Varying an antibody Fv against HypA

An arginine in a loop of HypA, a bacterial hydrogenase maturation factor, marks a largely helical site and meets both chains of the antibody Fv studied here. Every structure and binding effect below is a computer prediction, not a measurement.

Target: MHEASITESLLSLALEKATEAQAKKIISINLVVGELSGVVGDCVQFYFDAISRGTIADGAKLCFETKPTQIRCRKCQSVFTPADHEWSCPQCHETSVEIVTGRECYMESIEVE

Starting design: VH: QVQLQESGPGLVKPSETLSLTCTVSGFSVKEYDWHWVRQAPGKGLEWLGVIYQNGSTDYNTPFTSRLTISVDTSKNQFSLKLSSVTAADTAVYYCARGSVGYFDHWGQGTLVTVSS VL: EIVLTQSPDFQSVTPKEKVTITCRASQSIFQLLHWYQQKPDQSPKLLIKHASTLESGIPSRFSGSGSGTDFTLTINSLEAEDAATYYCQQSLSRTLTFGQGTKLEIK

The predicted pose of the binder on its target:
């Protein structure tokens, strides 16, 4: 399950960072996720709650910041945001594109006590 | 070798408090989560509750008002108290060591009968 | 509450045959499902954790699969000592629950 693997890595990293900071409890975790990451926030929170029990991350709230998709036309180098499922370049109609943003999935920061 | 052993009275009168202790050998009670599970004669397993490493507890909903789980680190034990018992509380009671949601070590179980 | 429904409730099987027991969850539990064996008059013993990870010391004829709502315990070539009741258990909810059990007998 995509969310399960991401959530396990997230918890491990959060505990590592909190321990390095000698924190007593993790209050919240701020996450940056791209639209193309496939991350469903409610699923991640559910799984996180289950695997964090009894740790200093127990009860921590996951806060998601969504990054929009930006792609670059390989022909004309225009950067644009695709509309729905349209990925062709609006300038030259080229379909050869590369993803600039929208695949992000990382922990930006944690709030601790 | 990790060993868990339940101890306590085998007979409890209705309306009284059922009290059991699990003695842990081979590991410190501080290092794991500790559970109580019971099994009525001829029936399936019923999870009662847990005490986590951080000292917090979760209890199964029907037992929230009657159940207390606690740890005595000086004796390397954890315990169960179930108040206001009835015949429906007659069961084999197991203590178990928890690890991220599953039970990797179990006590032998002790039968507790609730009867006048 | 997350309900786990096992199938079958009871099965009489011949040694050396393949046995399949299922567990269905009332909602997705990802892979947070665990399997236990309980022989008559004994405490339960962990067989499989997190749907498919075999516990140390458990014979390789036991395997588990599934995720989400549908899970399977397989005994590939049943031994006489495998006569027991088998339980699934979920750990997604703070209220842990067991399936009703599947009793296996040897013909």
């Amino acid at each position: 399950m995509h969310e399960a693997s991401i959530t396990e890595s997230l918890l491990s990293l959060a505990l590592e960072k909190a321990t390095e900071a000698q924190a007593k409890k993790i209050i919240s975790i701020n996450l940056v996720v791209g639209e193309l990451s496939g991350v469903v926030g409610d699923c991640v929170q559910f799984y996180f709650d289950a695997i964090s029990r009894g740790t200093i991350a127990d009860g921590a709230k996951l806060c998601f910041e969504t990054k929009p998709t930006q792609i670059r036309c390989r022909k004309c180098q225009s950067v644009f945001t695709p509309a729905d499922h349209e990925w062709s370049c609006p300038q030259c109609h080229e379909t050869s594109v590369e993803i600039v943003t929208g695949r992000e999935c990382y922990m930006e920061s944690i709030e601790v006590e | 070798q990790v060993q868990l052993q339940e101890s306590g009275p085998g007979l409890v009168k209705p309306s009284e408090t059922l009290s059991l202790t699990c003695t842990v050998s081979g590991f410190s009670v501080k290092e794991y989560d500790w559970h109580w599970v019971r099994q009525a004669p001829g029936k399936g397993l019923e999870w009662l509750g847990v005490i986590y490493q951080n000292g917090s507890t979760d209890y199964n909903t029907p037992f929230t008002s009657r159940l207390t789980i606690s740890v005595d680190t000086s004796k390397n034990q954890f315990s169960l108290k179930l108040s206001s018992v009835t015949a429906a509380d007659t069961a084999v009671y197991y203590c178990a060591r928890g690890s991220v949601g599953y039970f990797d070590h179990w006590g032998q179980g002790t039968l507790v009968t609730v009867s006048s | 509450e997350i309900v786990l429904t096992q199938s079958p409730d009871f099965q009489s099987v011949t040694p050396k045959e393949k046995v399949t027991i299922t567990c269905r969850a009332s909602q997705s539990i990802f892979q947070l499902l665990h399997w236990y064996q309980q022989k008559p008059d004994q405490s339960p013993k962990l067989l499989i954790k997190h749907a498919s990870t075999l516990e140390s010391g458990i014979p390789s004829r036991f395997s588990g699969s599934g995720s989400g709502t549908d899970f399977t315990l397989t005994i590939n070539s049943l031994e006489a000592e495998d006569a027991a009741t088998y339980y699934c258990q979920q750990s997604l909810s703070r209220t842990l629950t067991f399936g009703q059990g599947t009793k296996l007998e040897i013909k």

Numbering is sequential along each chain and follows no antibody scheme. At the start, heavy-chain Y52 and N54 rest against the target loop containing R53 and G54. The backbones of light-chain S91, L92 and S93 hydrogen-bond to target R53, while light-chain F30 and L32 lie against target Y47. Each round begins from the best design so far.

Round 1. Heavy-chain N to R at position 54 comes with light-chain S to G at 93 and R to T at 94. The variant is predicted to bind far more weakly than the start. It cannot be placed reliably, so its contacts are unknown. Threonine could not keep the salt bridge from light-chain R94 to target D58, and the new arginine may be repelled by target R53.

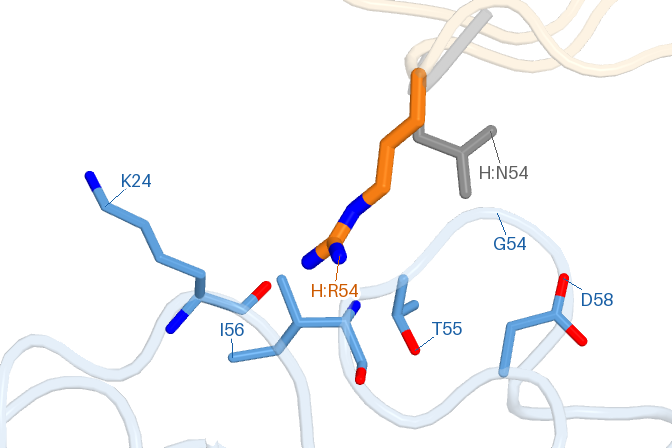
Heavy-chain N to R at 54, overlaid on the earlier pose near target G54 and D58, with the old side chain gray, the new orange and target residues blue. Only one of the repeated predictions is pictured each time, with dashes for its possible hydrogen bonds; only those that persist from model to model count as bonds in the text.

Round 2. The light chain takes Q to H at position 31, L to I at 32 and R to P at 94. This is predicted to diminish binding sharply, and no dependable complex emerges. Isoleucine branches nearer the backbone than leucine and may fit target Y47 poorly, while proline could distort CDR-L3 beside target R53.

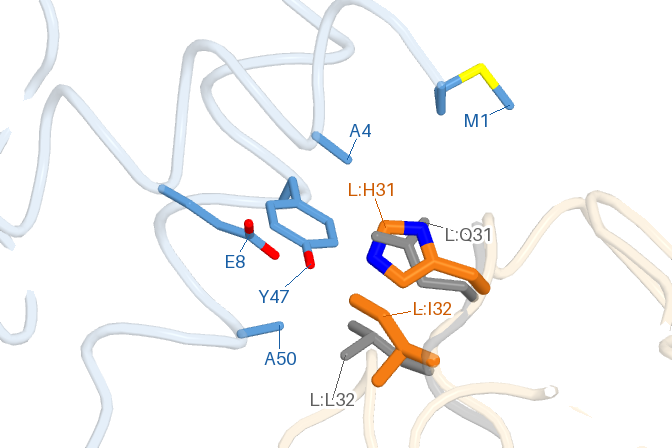
Light-chain Q to H at 31 and L to I at 32, overlaid on the earlier pose near target A4 and Y47.

Round 3. The light-chain mutations are F to M at position 30, Q to N at 31 and R to W at 94. The result is a much poorer predicted binder. Light-chain F30 lies against target M1, C43 and Y47 beforehand, but the variant's placement is too uncertain to show what replaces those contacts.

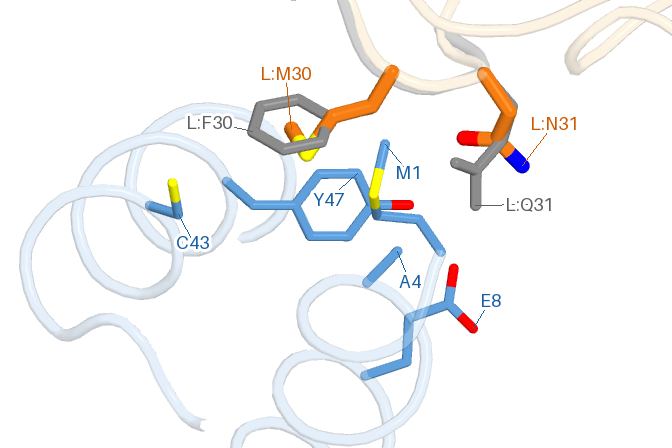
Light-chain F to M at 30 and Q to N at 31, overlaid on the earlier pose near target M1, C43 and Y47.

Round 4. Heavy-chain Y to F at position 52 and N to R at 54 join light-chain S to F at 91. The trio underperforms badly in silico and finds no convincing orientation. All three original residues contact target R53 or G54, so added bulk or charge may disturb the fit around that loop.

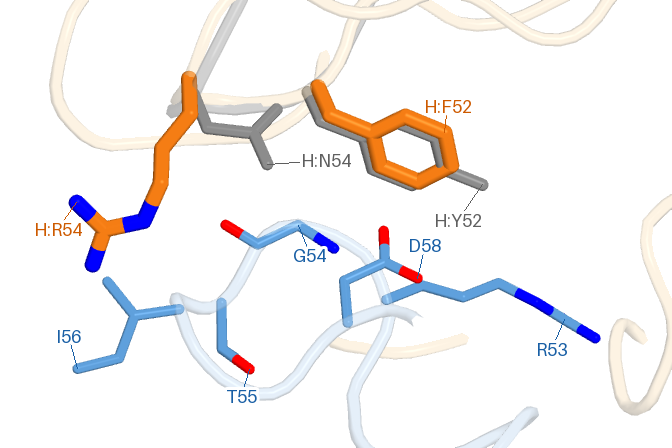
Heavy-chain Y to F at 52 and N to R at 54, overlaid on the earlier pose near target R53 and G54.

Round 5. Heavy-chain K to S at position 30 accompanies light-chain F to G at 30 and Q to E at 31. The set is predicted to strengthen binding and is carried forward. Where glutamine only grazes target M1 and A4, light-chain E31 nestles against target H2, A4 and Y47 and hydrogen-bonds to the backbone of E3 and A4. A carboxylate plausibly suits the exposed amides at the start of this helix, and glycine may make room for it. CDR-H3 also gains contacts with target E8, though the salt bridge to target D58 goes. No mutation can be credited alone.

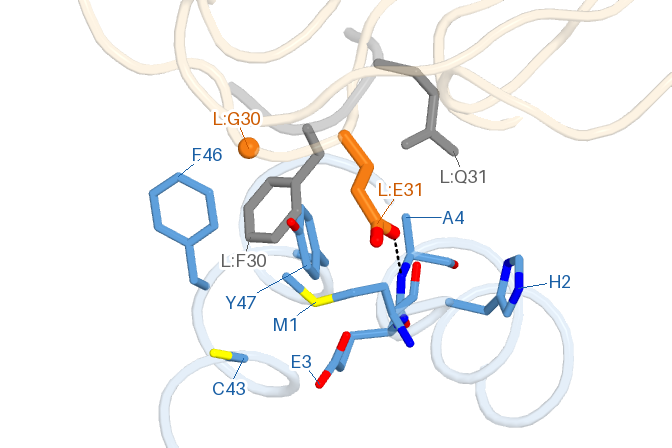
Light-chain Q to E at 31 and F to G at 30, with target H2, E3, A4 and Y47.

Round 6. Heavy-chain V to M at position 100 is combined with light-chain S to Y at 52 and R to I at 94. These mutations are predicted to weaken binding greatly. Heavy-chain V100, in CDR-H3, sits against target E8 and I51. Methionine might crowd them, but no trustworthy pose is available to check this.

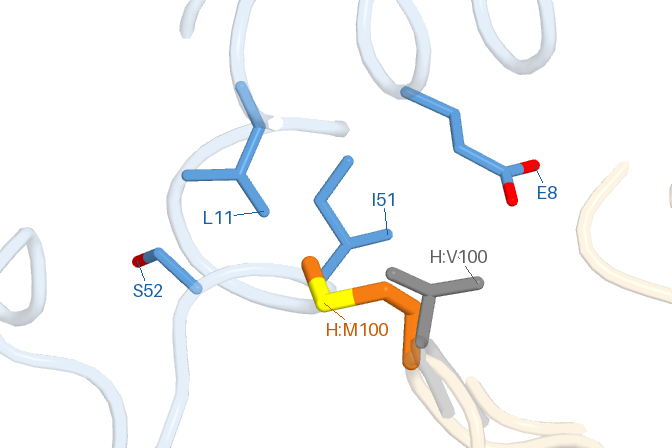
Heavy-chain V to M at 100, overlaid on the earlier pose near target E8 and I51.

Round 7. Heavy-chain Q to P at position 53 and V to I at 100 come with light-chain S to G at 93. This is a far poorer predicted binder. Isoleucine keeps valine's contacts, yet hydrogen bonds vanish elsewhere, from light-chain T53 to target S5 and from light-chain S91 to target R53. Proline or glycine may be reshaping the loops.

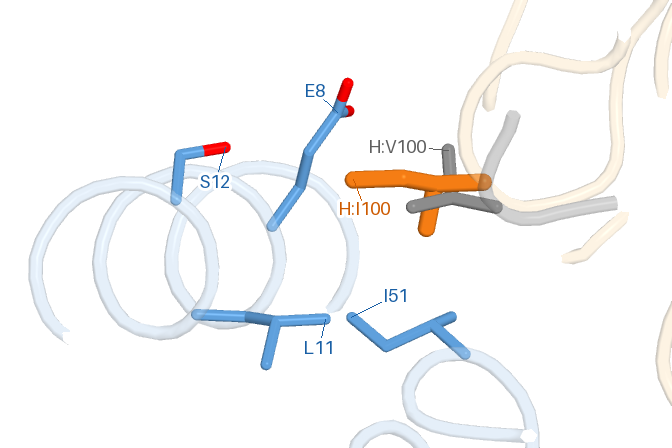
Heavy-chain V to I at 100, with target E8 and I51.

Round 8. The sole mutation is heavy-chain V to P at position 100. It is predicted to boost binding and is kept. Proline touches the same target residues, E8 and I51, while light-chain H50 switches its hydrogen bond from target E8 to S5. The contacts do not clearly explain the gain; a stiffer CDR-H3 might.

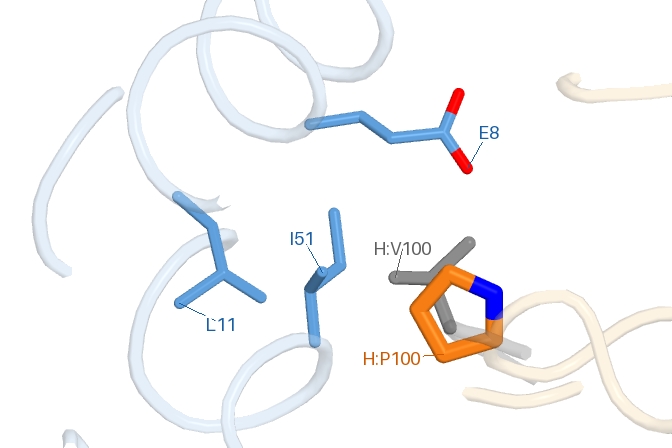
Heavy-chain V to P at 100, with target E8, L11 and I51.

Round 9. Heavy-chain W to N at position 34 and P to Y at 100 join light-chain S to A at 91. The variant is predicted to bind more tightly and becomes the best design so far. Tyrosine retains target E8 and I51 and also reaches L11 and S12. Heavy-chain Q53 now meets target T55, and light-chain H50 returns its hydrogen bond to target E8. Wider coverage of the helix may help, although the other two mutations could act indirectly.

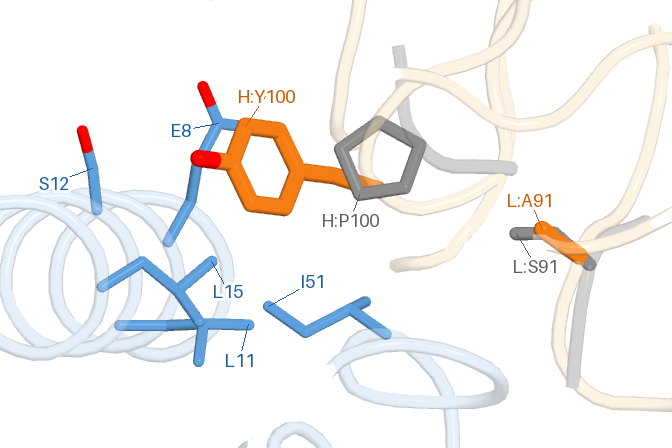
Heavy-chain P to Y at 100 and light-chain S to A at 91, with target E8, L11, S12 and I51.

Round 10. Heavy-chain Y to H at position 100 accompanies light-chain E to Y at 31 and H to Y at 50. Together they are predicted to diminish binding severely. The new residues at heavy-chain 100 and light-chain 50 still engage target E8, but light-chain Y31 merely brushes target Y47. Losing glutamate's hydrogen bonds to the helix backbone is a likely contributor.

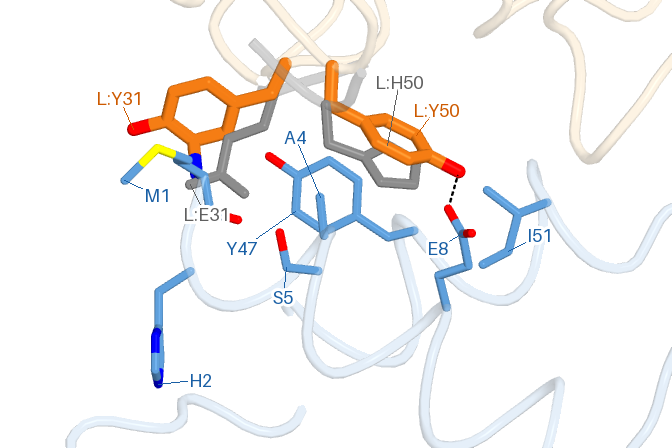
Light-chain E to Y at 31 and H to Y at 50, with target A4, E8 and Y47.

Round 11. Heavy-chain Y to A at position 52 and Y to E at 102 come with light-chain E to I at 31. The design is predicted to bind much more weakly and has no reliable pose. Alanine removes a ring from the target loop, and isoleucine cannot make glutamate's side-chain hydrogen bonds. An acid also replaces a hydrogen-bond partner of target E8, probably causing repulsion.

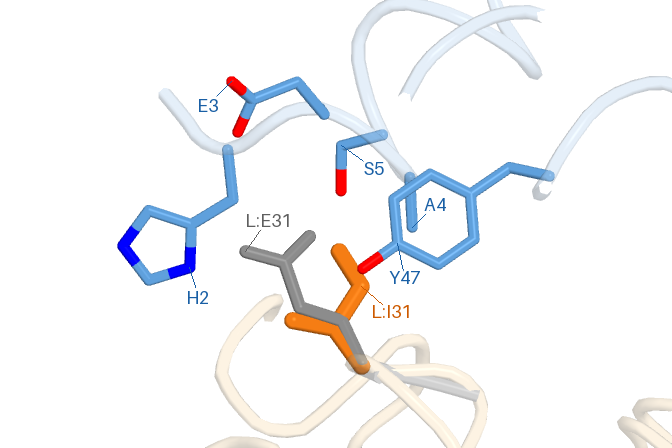
Light-chain E to I at 31, overlaid on the earlier pose near target E3, A4 and Y47.

Round 12. Heavy-chain Y to L at position 100 is tested alone. It underperforms in silico. Leucine holds on to target L11 but gives up E8, S12 and I51, suggesting that hydrophobicity by itself is not enough here.

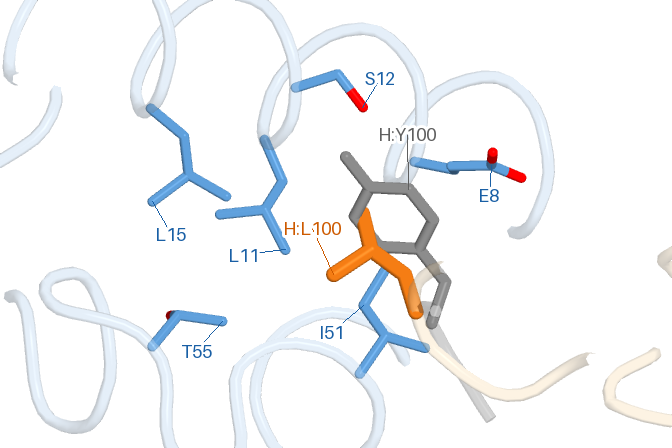
Heavy-chain Y to L at 100, with target E8, L11, S12 and I51.

Round 13. The light chain takes H to A at position 50, in CDR-L2. This is predicted to weaken binding. Histidine rests against target A4 and S5 and hydrogen-bonds to E8, whereas alanine scarcely reaches the helix. Both the ring's size and its polarity probably count.

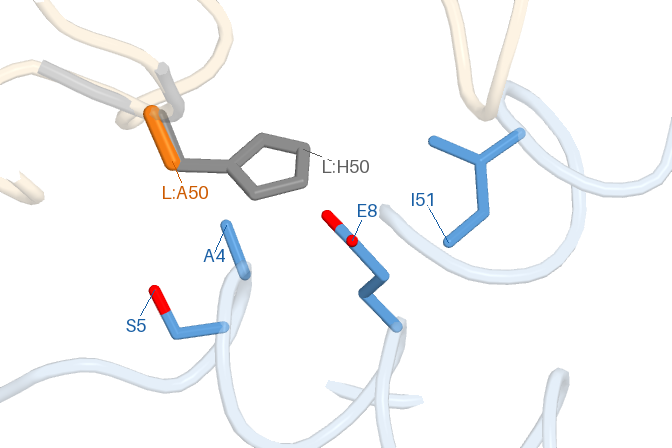
Light-chain H to A at 50, with target A4, S5 and E8.

Round 14. Heavy-chain Y to A at position 100 joins light-chain I to V at 29 and S to G at 93. Predicted binding is about the same, and the set is not adopted. Alanine loses target L11 and S12 but, unlike leucine, keeps E8 and I51. Those may be the more useful contacts, unless the light-chain mutations compensate. Glycine preserves the backbone hydrogen bond to target R53.

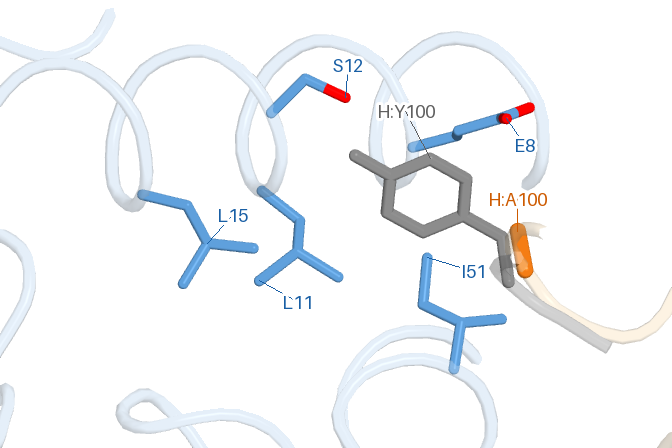
Heavy-chain Y to A at 100, with target E8, L11 and I51.

Round 15. Heavy-chain Y to F at position 100 and Y to T at 102 accompany light-chain L to K at 92. The combination underperforms by a wide margin in silico. The Fv docks differently, with heavy-chain F100 now against target F46, Y47 and their neighbors. Heavy-chain 102 loses target E8, and light-chain 92 loses target F46 and R53, so these anchors may help set the orientation.

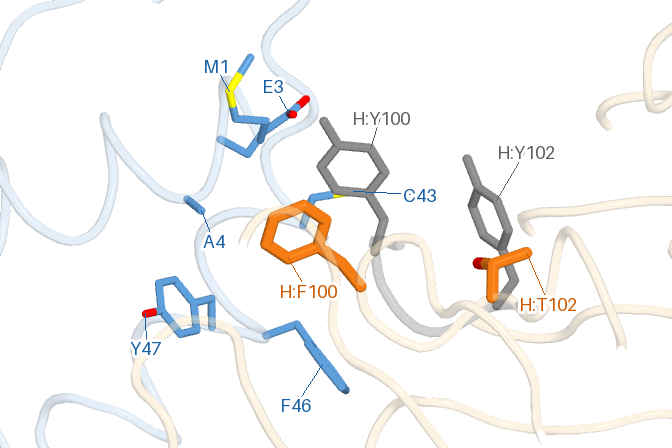
Heavy-chain Y to F at 100 and Y to T at 102 near target F46 and Y47, with the old binder overlaid on the new pose.

Round 16. Heavy-chain Y to Q at position 52 and Y to L at 100 come with light-chain S to D at 93. A much poorer predicted binder results, in a shifted pose. Glutamine keeps target G54 but loses R53, and leucine again holds only target L11. Despite its complementary charge, aspartate hardly touches target R53, and the backbone hydrogen bond there disappears.

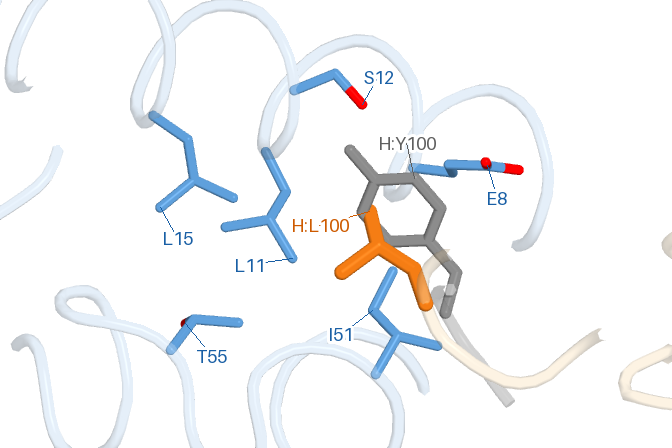
Heavy-chain Y to L at 100, with target E8, L11 and I51.

Round 17. The mutation is light-chain T to V at position 53. It leaves predicted binding essentially unchanged and is not kept. Valine has threonine's shape without its hydroxyl, so the hydrogen bond to target S5 goes. Heavy-chain Q53 also parts from target T55. Neither contact appears essential.

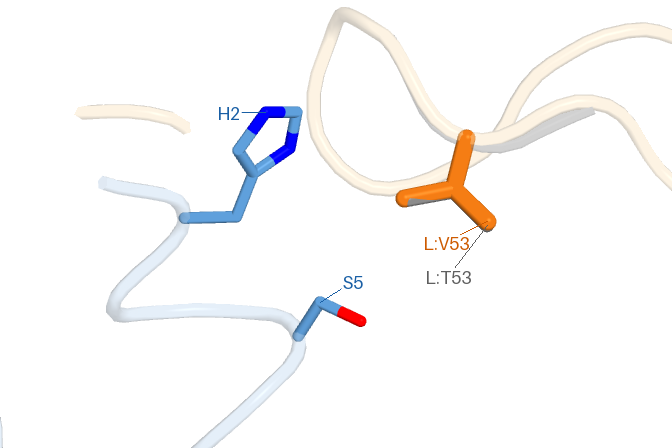
Light-chain T to V at 53, with target H2 and S5.

The best design overall comes from round 9 and is predicted to bind far more tightly than the start. It carries heavy-chain S30, N34 and Y100 with light-chain G30, E31 and A91.

Final design: VH: QVQLQESGPGLVKPSETLSLTCTVSGFSVSEYDNHWVRQAPGKGLEWLGVIYQNGSTDYNTPFTSRLTISVDTSKNQFSLKLSSVTAADTAVYYCARGSYGYFDHWGQGTLVTVSS VL: EIVLTQSPDFQSVTPKEKVTITCRASQSIGELLHWYQQKPDQSPKLLIKHASTLESGIPSRFSGSGSGTDFTLTINSLEAEDAATYYCQQALSRTLTFGQGTKLEIK

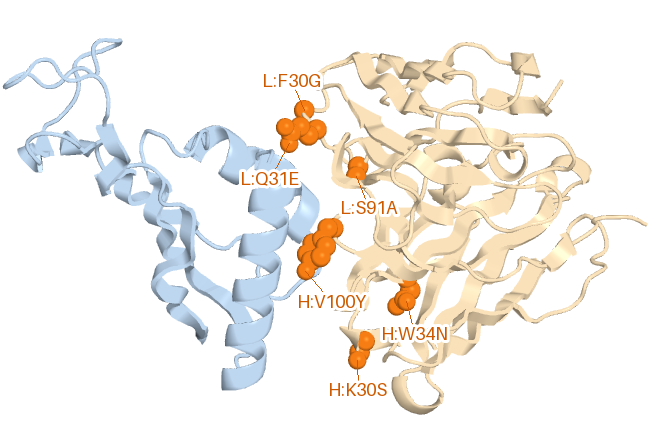
The final complex, with HypA pale blue, the Fv pale orange and side chains that differ from the start as orange spheres.

At the start of the target's first helix, the predictions favor a glutamate at light-chain 31 that hydrogen-bonds to the backbone, here alongside glycine at 30. Around target E8 they favor polar rings, namely light-chain H50 and heavy-chain Y102. Heavy-chain 100 seems to need a fit against target E8 and I51 more than sheer size: tyrosine, proline and alanine all appear in well-performing variants, while leucine misses both contacts. The preferred models also keep light-chain L32 and L92 against target Y47 and F46, and hold target R53 with heavy-chain Y52 and the CDR-L3 backbone.

The clearest things to avoid are leucine at heavy-chain 100 and alanine at light-chain 50. With less certainty, since the mutations come in groups, the predictions also disfavor hydrophobic or aromatic residues at light-chain 31, an acid facing target E8, and several simultaneous changes around target R53.